Q: The target is a glutaredoxin domain-containing protein from leotiomyceta: MLVLTEIATKVDVLPRIAHPQAPGASDSALTPEQSKGTLTARLTDLVKVAPVMLFMKGTPKSPVCRFSRRIVRILNDHDIAYDSFNVLTDEDVRHGLKEFADWPTFPQLWVDGELVGGLDVVREEFSANPNFLSQHSVKEDAE

The starting antibody Fv, numbered sequentially along each chain, is: VH: QVQLVQSGAEVKKPGSSVKVSCKASGYTFTKHSINWVRQAPGQGLEWMGRVNLNLNKIDYAEKFKKRVTITADKSTSTAYMELSSLRSEDTAVYYCARINFGYDEVAYWGQGTLVTVSS VL: EIVLTQSPDFQSVTPKEKVTITCSANSAVEELYWYQQKPDQSPKLWVHGASNLASGVPSRFSGSGSGTDFTLTINSLEAEDAATYYCHHISEPRWTFGGGTKVEIK

This is the structural model for those sequences.
Amino acid sequence: MLVLTEIATKVDVLPRIAHPQAPGASDSALTPEQSKGTLTARLTDLVKVAPVMLFMKGTPKSPVCRFSRRIVRILNDHDIAYDSFNVLTDEDVRHGLKEFADWPTFPQLWVDGELVGGLDVVREEFSANPNFLSQHSVKEDAE
Amino acid sequence: QVQLVQSGAEVKKPGSSVKVSCKASGYTFTKHSINWVRQAPGQGLEWMGRVNLNLNKIDYAEKFKKRVTITADKSTSTAYMELSSLRSEDTAVYYCARINFGYDEVAYWGQGTLVTVSS
Amino acid sequence: EIVLTQSPDFQSVTPKEKVTITCSANSAVEELYWYQQKPDQSPKLWVHGASNLASGVPSRFSGSGSGTDFTLTINSLEAEDAATYYCHHISEPRWTFGGGTKVEIK
């Protein structure tokens, strides 16, 4: 059953974040097909909450797995502004994103609503291009 | 529904090349990866590489990196794996595969393509 | 690099008896798959997420484990369960398979 409180998104990042509040939704009971459509709509919005979104196990302050810790370190070392979502707090998001992204693992980095990839892809991108995501640098945007 | 249909069996001489096709249907081809896996007679499964059509990225297993070329034709929804400098050890069934991830995960495998390399 | 080691390589088991197959990873993994493959057939996804039976898999199968040690169990072996079983991990982008465990009816 989908209610307004079930749409609420929790985002936790070390850089500045904006936690959007979803508009009100119907209180009617949902069929399995309506629940899937509602999750897809939620995921579509969630991957766009910030220009750079990190879906991870844990938070940037307390990453739960080695891969999430390493990607957080890479983003912080390059001063990238990003928001995050701890997939361990929401099993529907955790499993739904795997299907939505066609990507079975976390972390997942999304930029402008498009999947970039996980740790190895992000590491390769920064290695190949020193200006990767430089338009999202905290130093340039945050003053 | 989702199908991966591979090209037919081939008999090849050592030193030649083989190109196996994998035609996909029943899903959005450009949103999913295709993986290539081979299996020599009586042996286990061995990953060769993949094409990620969403990211336009190709990755190869180190063992095959110098001899395998993986490509895709988006207009025909067909992935290809070409193996060059064939040896008798390359005699195997070659598969294309993808997984639909999520809560109720499903794997789709092609029917396999037997490549026999004989002198 | 993740390496998956299956044990045993081969089991011949009396019908209705329990089959246990193990898969050990050289470092912790959270996404483990099991496949069943019969002769001359493509592999079939049998278990995903270490413990979730794929659609159509009989309830006599169960998957368990976390971290580095995983188990596929057949509670009461049926004739149609004679097959080779593979564990599988995706360590982006690589697919890694265990060496396989062939199960036969004694």

Where do they meet?

A: The antibody covers the target's Asp102, Trp103 and Pro104 loop, a helix bearing Asp92, His95 and Lys98, and nearby Lys57 and Glu91. All structures here, and all verdicts on whether binding rises, falls or holds, are computed rather than measured.

Q: The first round combines heavy-chain L55F/N100L with light-chain E31D. What happens?

A: Heavy-chain Leu55 in CDR-H2 rests against target Trp103, and Asn100 in CDR-H3 grazes target Glu99. Light-chain Glu31 in CDR-L1 forms a salt bridge with target Lys98. The variant is far inferior by the score. It has no reliable pose, so contacts cannot explain the drop.

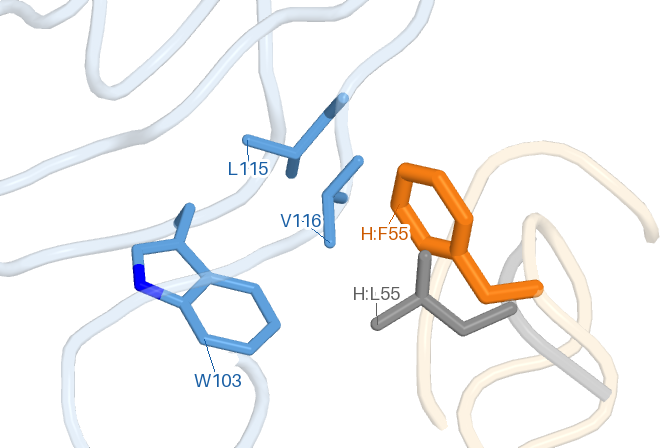
Heavy-chain L55F is overlaid on the earlier pose near target Trp103 and Leu115, with the old side chain gray, the new one orange and target residues blue. In every panel, a dashed line is a polar contact in that particular model; the text follows the consensus of the predictions, so the two can differ.

Q: What about heavy-chain N54K with light-chain E31I?

A: Asn54 in CDR-H2 brushes target Ala101, while light-chain Glu31 holds that salt bridge. This pair is superior by the score and becomes the best design so far. Heavy-chain Lys54 skims target Phe100 and Ala101, and light-chain Ile31 lies against target Pro104. Light-chain Glu30 and Ile90 lose their packing with target Lys57 and Pro104, respectively. A nonpolar contact with the proline ring may outweigh an exposed salt bridge, though either substitution could be responsible.

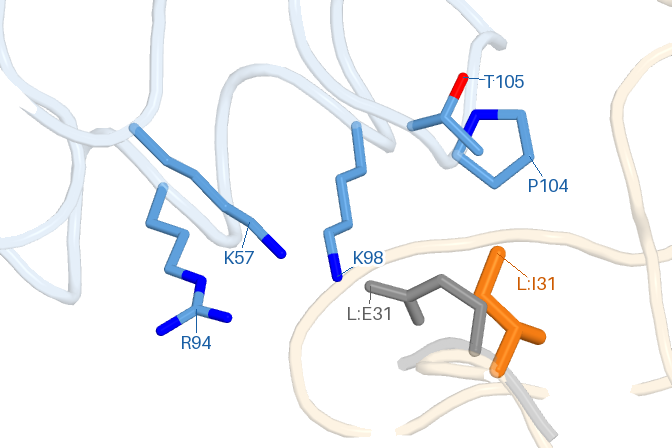
Light-chain E31I is shown with target Lys98 and Pro104.

Q: Building on that, how does heavy-chain I99V/Y103A fare?

A: In CDR-H3, Ile99 just reaches target Asp102, while Tyr103 hydrogen-bonds to target Glu91 and Asp92 and leans on His95. By the score, the result is far inferior, and its placement is uncertain. Alanine removes both ring and hydroxyl, making it the likelier cause.

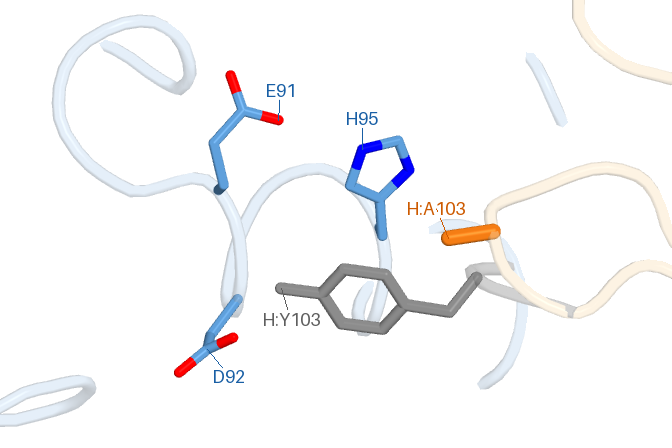
Heavy-chain Y103A is overlaid on the earlier pose beside target Glu91, Asp92 and His95.

Q: And heavy-chain L55N/I99T/F101Y?

A: Leu55 meets target Trp103, Ile99 grazes target Asp102, and Phe101 in CDR-H3 nestles among target Lys98, Asp102 and Pro104. This round scores as far inferior, with no dependable pose. Making three hydrophobic positions more polar may disturb packing, but their effects cannot be separated.

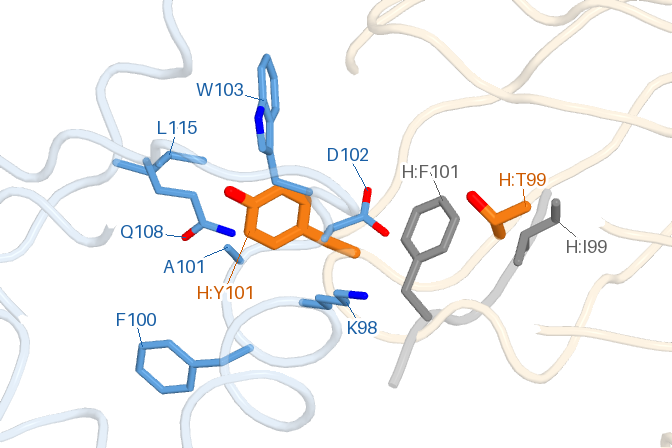
Heavy-chain I99T/F101Y is overlaid on the earlier pose near target Lys98, Asp102 and Trp103.

Q: What does heavy-chain S33D/F101Y/Y103L do?

A: Ser33 in CDR-H1 makes a backbone hydrogen bond with target Asp102, while the two aromatics cover the target's loop and helix. The combination is inferior by the score. Heavy-chain Tyr101 keeps the phenylalanine's contacts, and heavy-chain Lys54 gains a hydrogen bond to the backbone of target Ala101. However, the new Asp33 puts negative charge beside target Asp102, and the new Leu103 retains only target His95. Repulsion and lost hydrogen bonds are plausible costs.

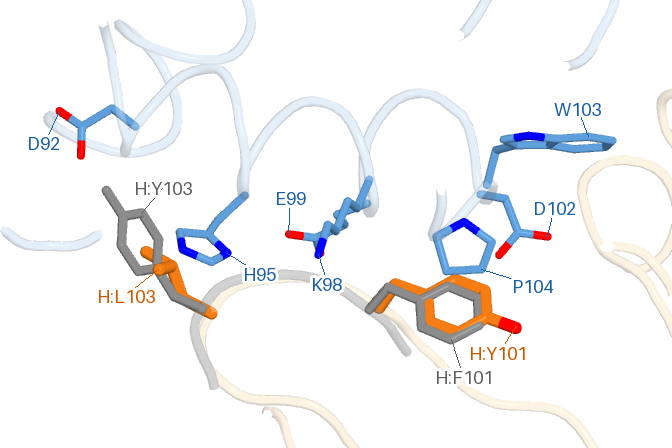
Heavy-chain F101Y/Y103L appears with target Asp92, His95, Lys98 and Asp102.

Q: How about light-chain E30W/E92L?

A: Glu30 in CDR-L1 forms a salt bridge with target Lys57, and Glu92 in CDR-L3 lies along target Trp103. The score rates this far inferior, and no trustworthy pose emerges. Losing the charge pair or adding hydrophobic bulk might be responsible.

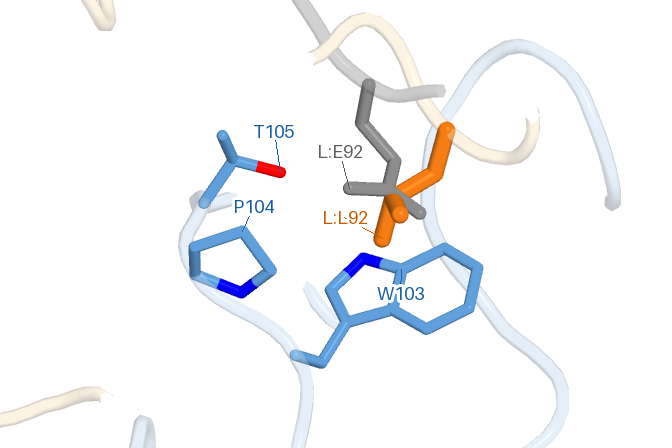
Light-chain E92L is shown near target Trp103, Pro104 and Thr105.

Q: What comes of heavy-chain L55K/Y103D with light-chain E92S?

A: The leucine and glutamate both contact target Trp103, and the tyrosine meets target Glu91, Asp92 and His95. The variant is about level by the score, so the best design so far stays. The antibody now sits differently. Heavy-chain Lys55 pairs with target Glu125, and light-chain Ser92 touches target Glu124. Heavy-chain Asp103 forms a salt bridge with target Lys57, contacts Cys65 and shares a backbone hydrogen bond with Phe106. These new interactions may offset the lost ones.

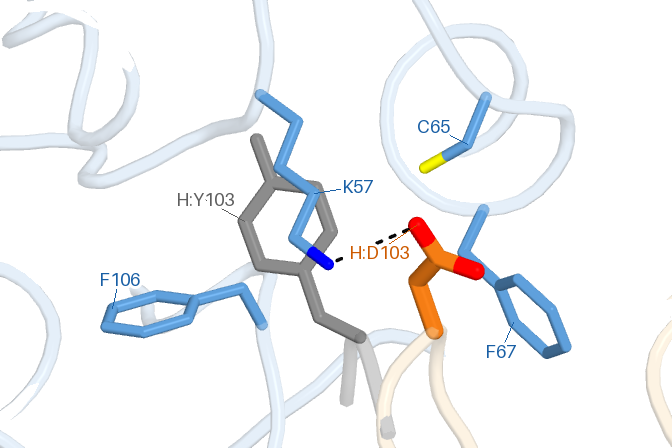
Heavy-chain Y103D appears near target Lys57, Cys65 and Phe106, with the old binder overlaid on the new pose.

Q: And heavy-chain I99V/F101E?

A: Ile99 lightly touches target Asp102, and Phe101 sits against target Lys98, Asp102 and Pro104. This pair proves far inferior by the score, without a credible pose. Glutamate probably suits the spot poorly, replacing a ring with negative charge beside an aspartate.

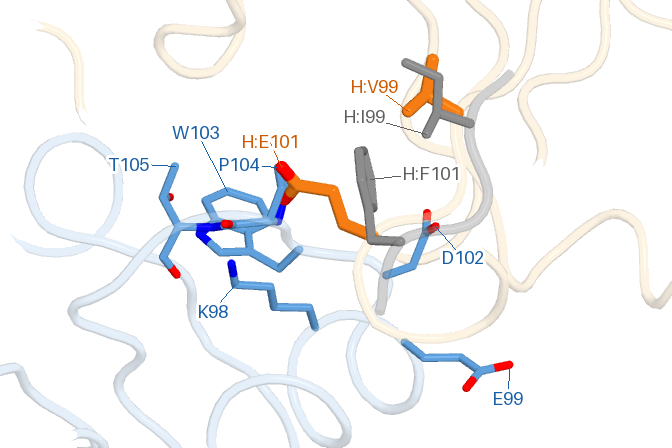
Heavy-chain I99V/F101E is overlaid on the earlier pose near target Lys98, Asp102 and Pro104.

Q: What if heavy-chain S33N joins light-chain I31R/E92D?

A: The serine bonds to target Asp102, the isoleucine covers Pro104, and the glutamate meets Trp103. The outcome is far inferior by the score. The antibody cannot be placed reliably, perhaps because its hold on one loop changes from several sides at once.

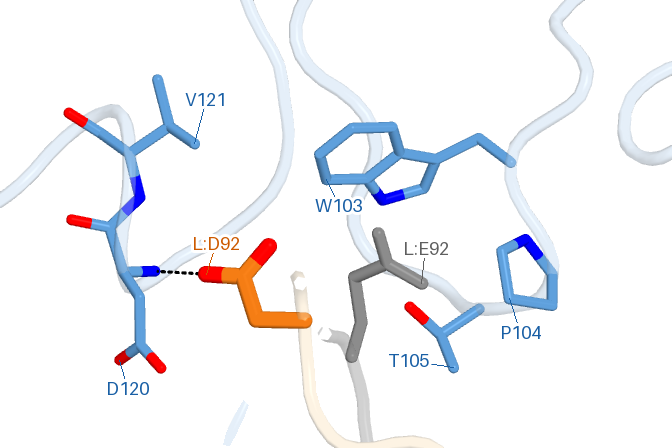
Light-chain E92D is shown with target Trp103, Asp120 and Val121.

Q: How does heavy-chain F101Y/D104N with light-chain P93L turn out?

A: Phe101 contacts target Lys98, Asp102 and Pro104, whereas Asp104 in CDR-H3 and Pro93 in CDR-L3 have no consistent partner. Far superior by the score, this becomes the best design so far. Heavy-chain Tyr101 keeps the same contacts, and Asn104 still lacks a partner. Light-chain Leu93 reaches target Asp120, while light-chain Glu92 gains packing against target Gly118 and hydrogen bonds to the backbone of Gly118 and Leu119. Replacing proline may let CDR-L3 settle closer, and shedding a negative charge may suit this acidic surface, but no substitution is isolated.

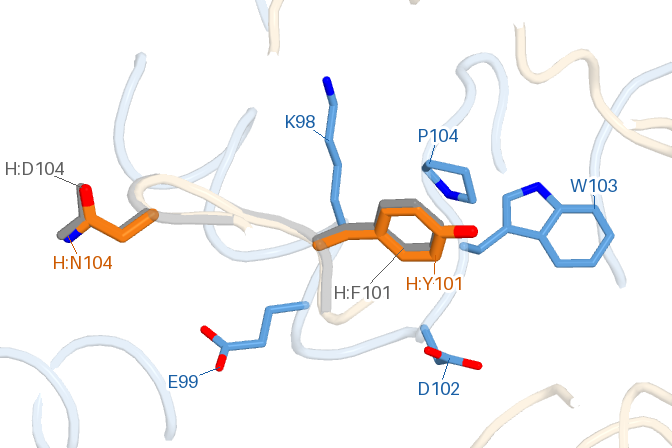
Heavy-chain F101Y/D104N appears with target Lys98, Glu99, Asp102 and Pro104.

Q: From there, what about heavy-chain I99F with light-chain I31V?

A: Heavy-chain Ile99 brushes target Asp102, and light-chain Ile31 rests on target Pro104. By the score, this is inferior. The new Phe99 still only brushes its neighbor, the new Val31 loses steady contact, and heavy-chain His32 stops packing against target Asp102. Heavy-chain Lys54 and light-chain Ile90 pick up packing with target Ala101 and Pro104, apparently without compensating. Valine may be too short, or phenylalanine may displace nearby residues.

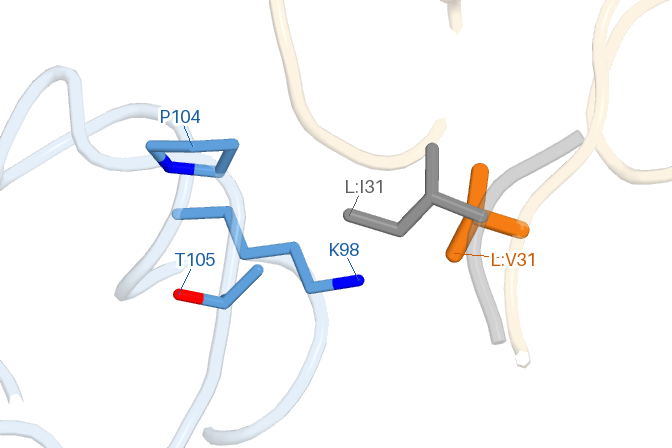
Light-chain I31V is shown beside target Lys98, Pro104 and Thr105.

Q: And heavy-chain L55D with light-chain L93F?

A: Leu55 now lies against target Trp103 and Leu115, and Leu93 against target Asp120. The variant scores as far inferior. Heavy-chain Asp55 finds no stable partner, and light-chain Phe93 shifts to target Val121. Hydrogen bonds from heavy-chain Lys54 to target Phe100 and from light-chain Glu92 to target Gly118 disappear. Aspartate likely mismatches the hydrophobic patch, and the bulkier ring may nudge CDR-L3.

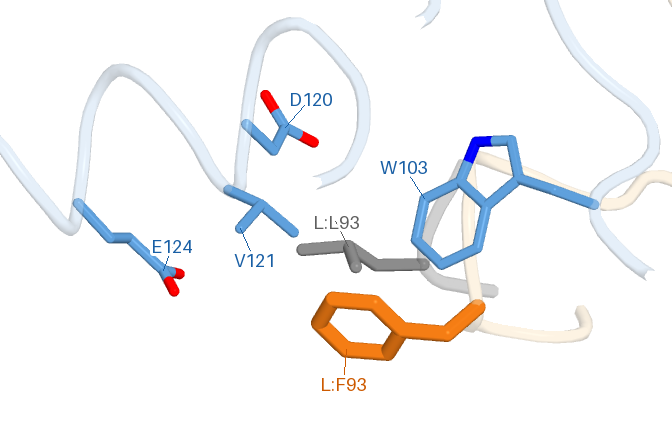
Light-chain L93F appears near target Asp120, Val121 and Glu124.

Q: What follows from heavy-chain N100S/Y101F/Y103H?

A: Asn100 skims target Glu99, Tyr101 covers target Lys98, Asp102 and Pro104, and Tyr103 engages target Glu91, Asp92 and His95. The score marks this round far inferior. Heavy-chain Ser100 has no lasting contact, while Phe101 keeps its partners and adds target Trp103. Light-chain Glu92 adds target Val121. Heavy-chain His103 retains only target His95, so the lost hydrogen bonds are a likely contributor.

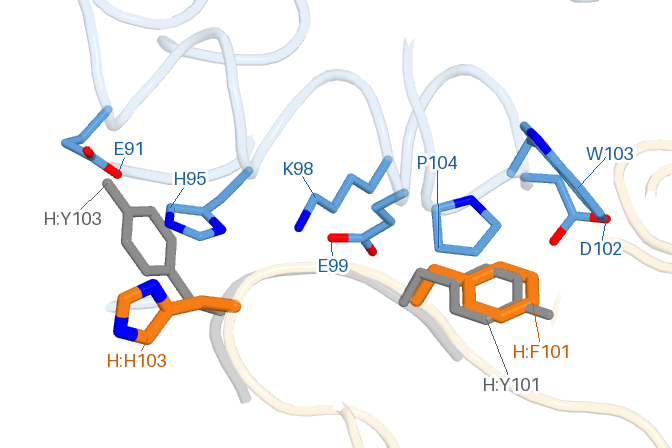
Heavy-chain Y101F/Y103H is shown with target Glu91, His95, Lys98 and Asp102.

Q: How about heavy-chain K54N/I99L with light-chain E92S?

A: Lys54 bonds to the backbone of target Phe100, and Ile99 grazes target Asp102. Light-chain Glu92 lies against target Trp103 and hydrogen-bonds to the backbone from Gly118 through Val121, despite the nearby charge of Asp120. This set is far inferior by the score and yields no convincing pose. Serine is probably too short to reach that backbone in this orientation, though the other substitutions may contribute.

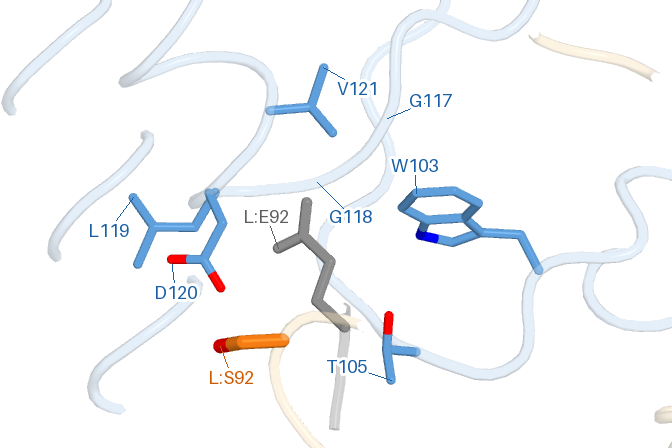
Light-chain E92S is overlaid on the earlier pose near target Trp103 and Gly118 through Val121.

Q: Which design is best overall?

A: It carries heavy-chain N54K/F101Y/D104N and light-chain E31I/P93L, is far superior to the start by the score, and has a confidently predicted interface: VH: QVQLVQSGAEVKKPGSSVKVSCKASGYTFTKHSINWVRQAPGQGLEWMGRVNLKLNKIDYAEKFKKRVTITADKSTSTAYMELSSLRSEDTAVYYCARINYGYNEVAYWGQGTLVTVSS VL: EIVLTQSPDFQSVTPKEKVTITCSANSAVEILYWYQQKPDQSPKLWVHGASNLASGVPSRFSGSGSGTDFTLTINSLEAEDAATYYCHHISELRWTFGGGTKVEIK

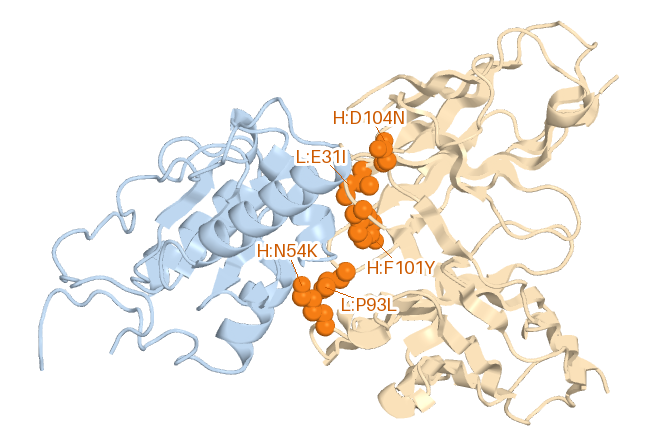
The whole final complex shows the target in pale blue and the binder in pale orange, with side chains that differ from the start as orange spheres.

Q: What does this target want from a binder?

A: Every round changes several residues, so individual preferences are inferences. At the target's Asp102 to Pro104 loop, the predictions favor an aromatic at heavy-chain 101, flanked by aliphatic heavy-chain Leu55 and light-chain Ile31, with heavy-chain His32 and Ser33 supplying hydrogen bonds. Heavy-chain 103 favors tyrosine, which combines packing against target His95 with bonds to Glu91 and Asp92. Light-chain Glu92, beside Leu93, suits the target backbone from Gly118 to Val121. Around the rim, heavy-chain Lys54 bonds to target Phe100, heavy-chain Lys57 pairs with target Glu124, and light-chain Glu30 pairs with target Lys57.

The predictions disfavor acidic residues at heavy-chain 33, 55 and 101, and every variant replacing heavy-chain Ile99 is inferior. They also favor keeping heavy-chain Leu55 and Tyr103 and light-chain Glu92, since the only variant that replaces them and holds level adopts a different pose.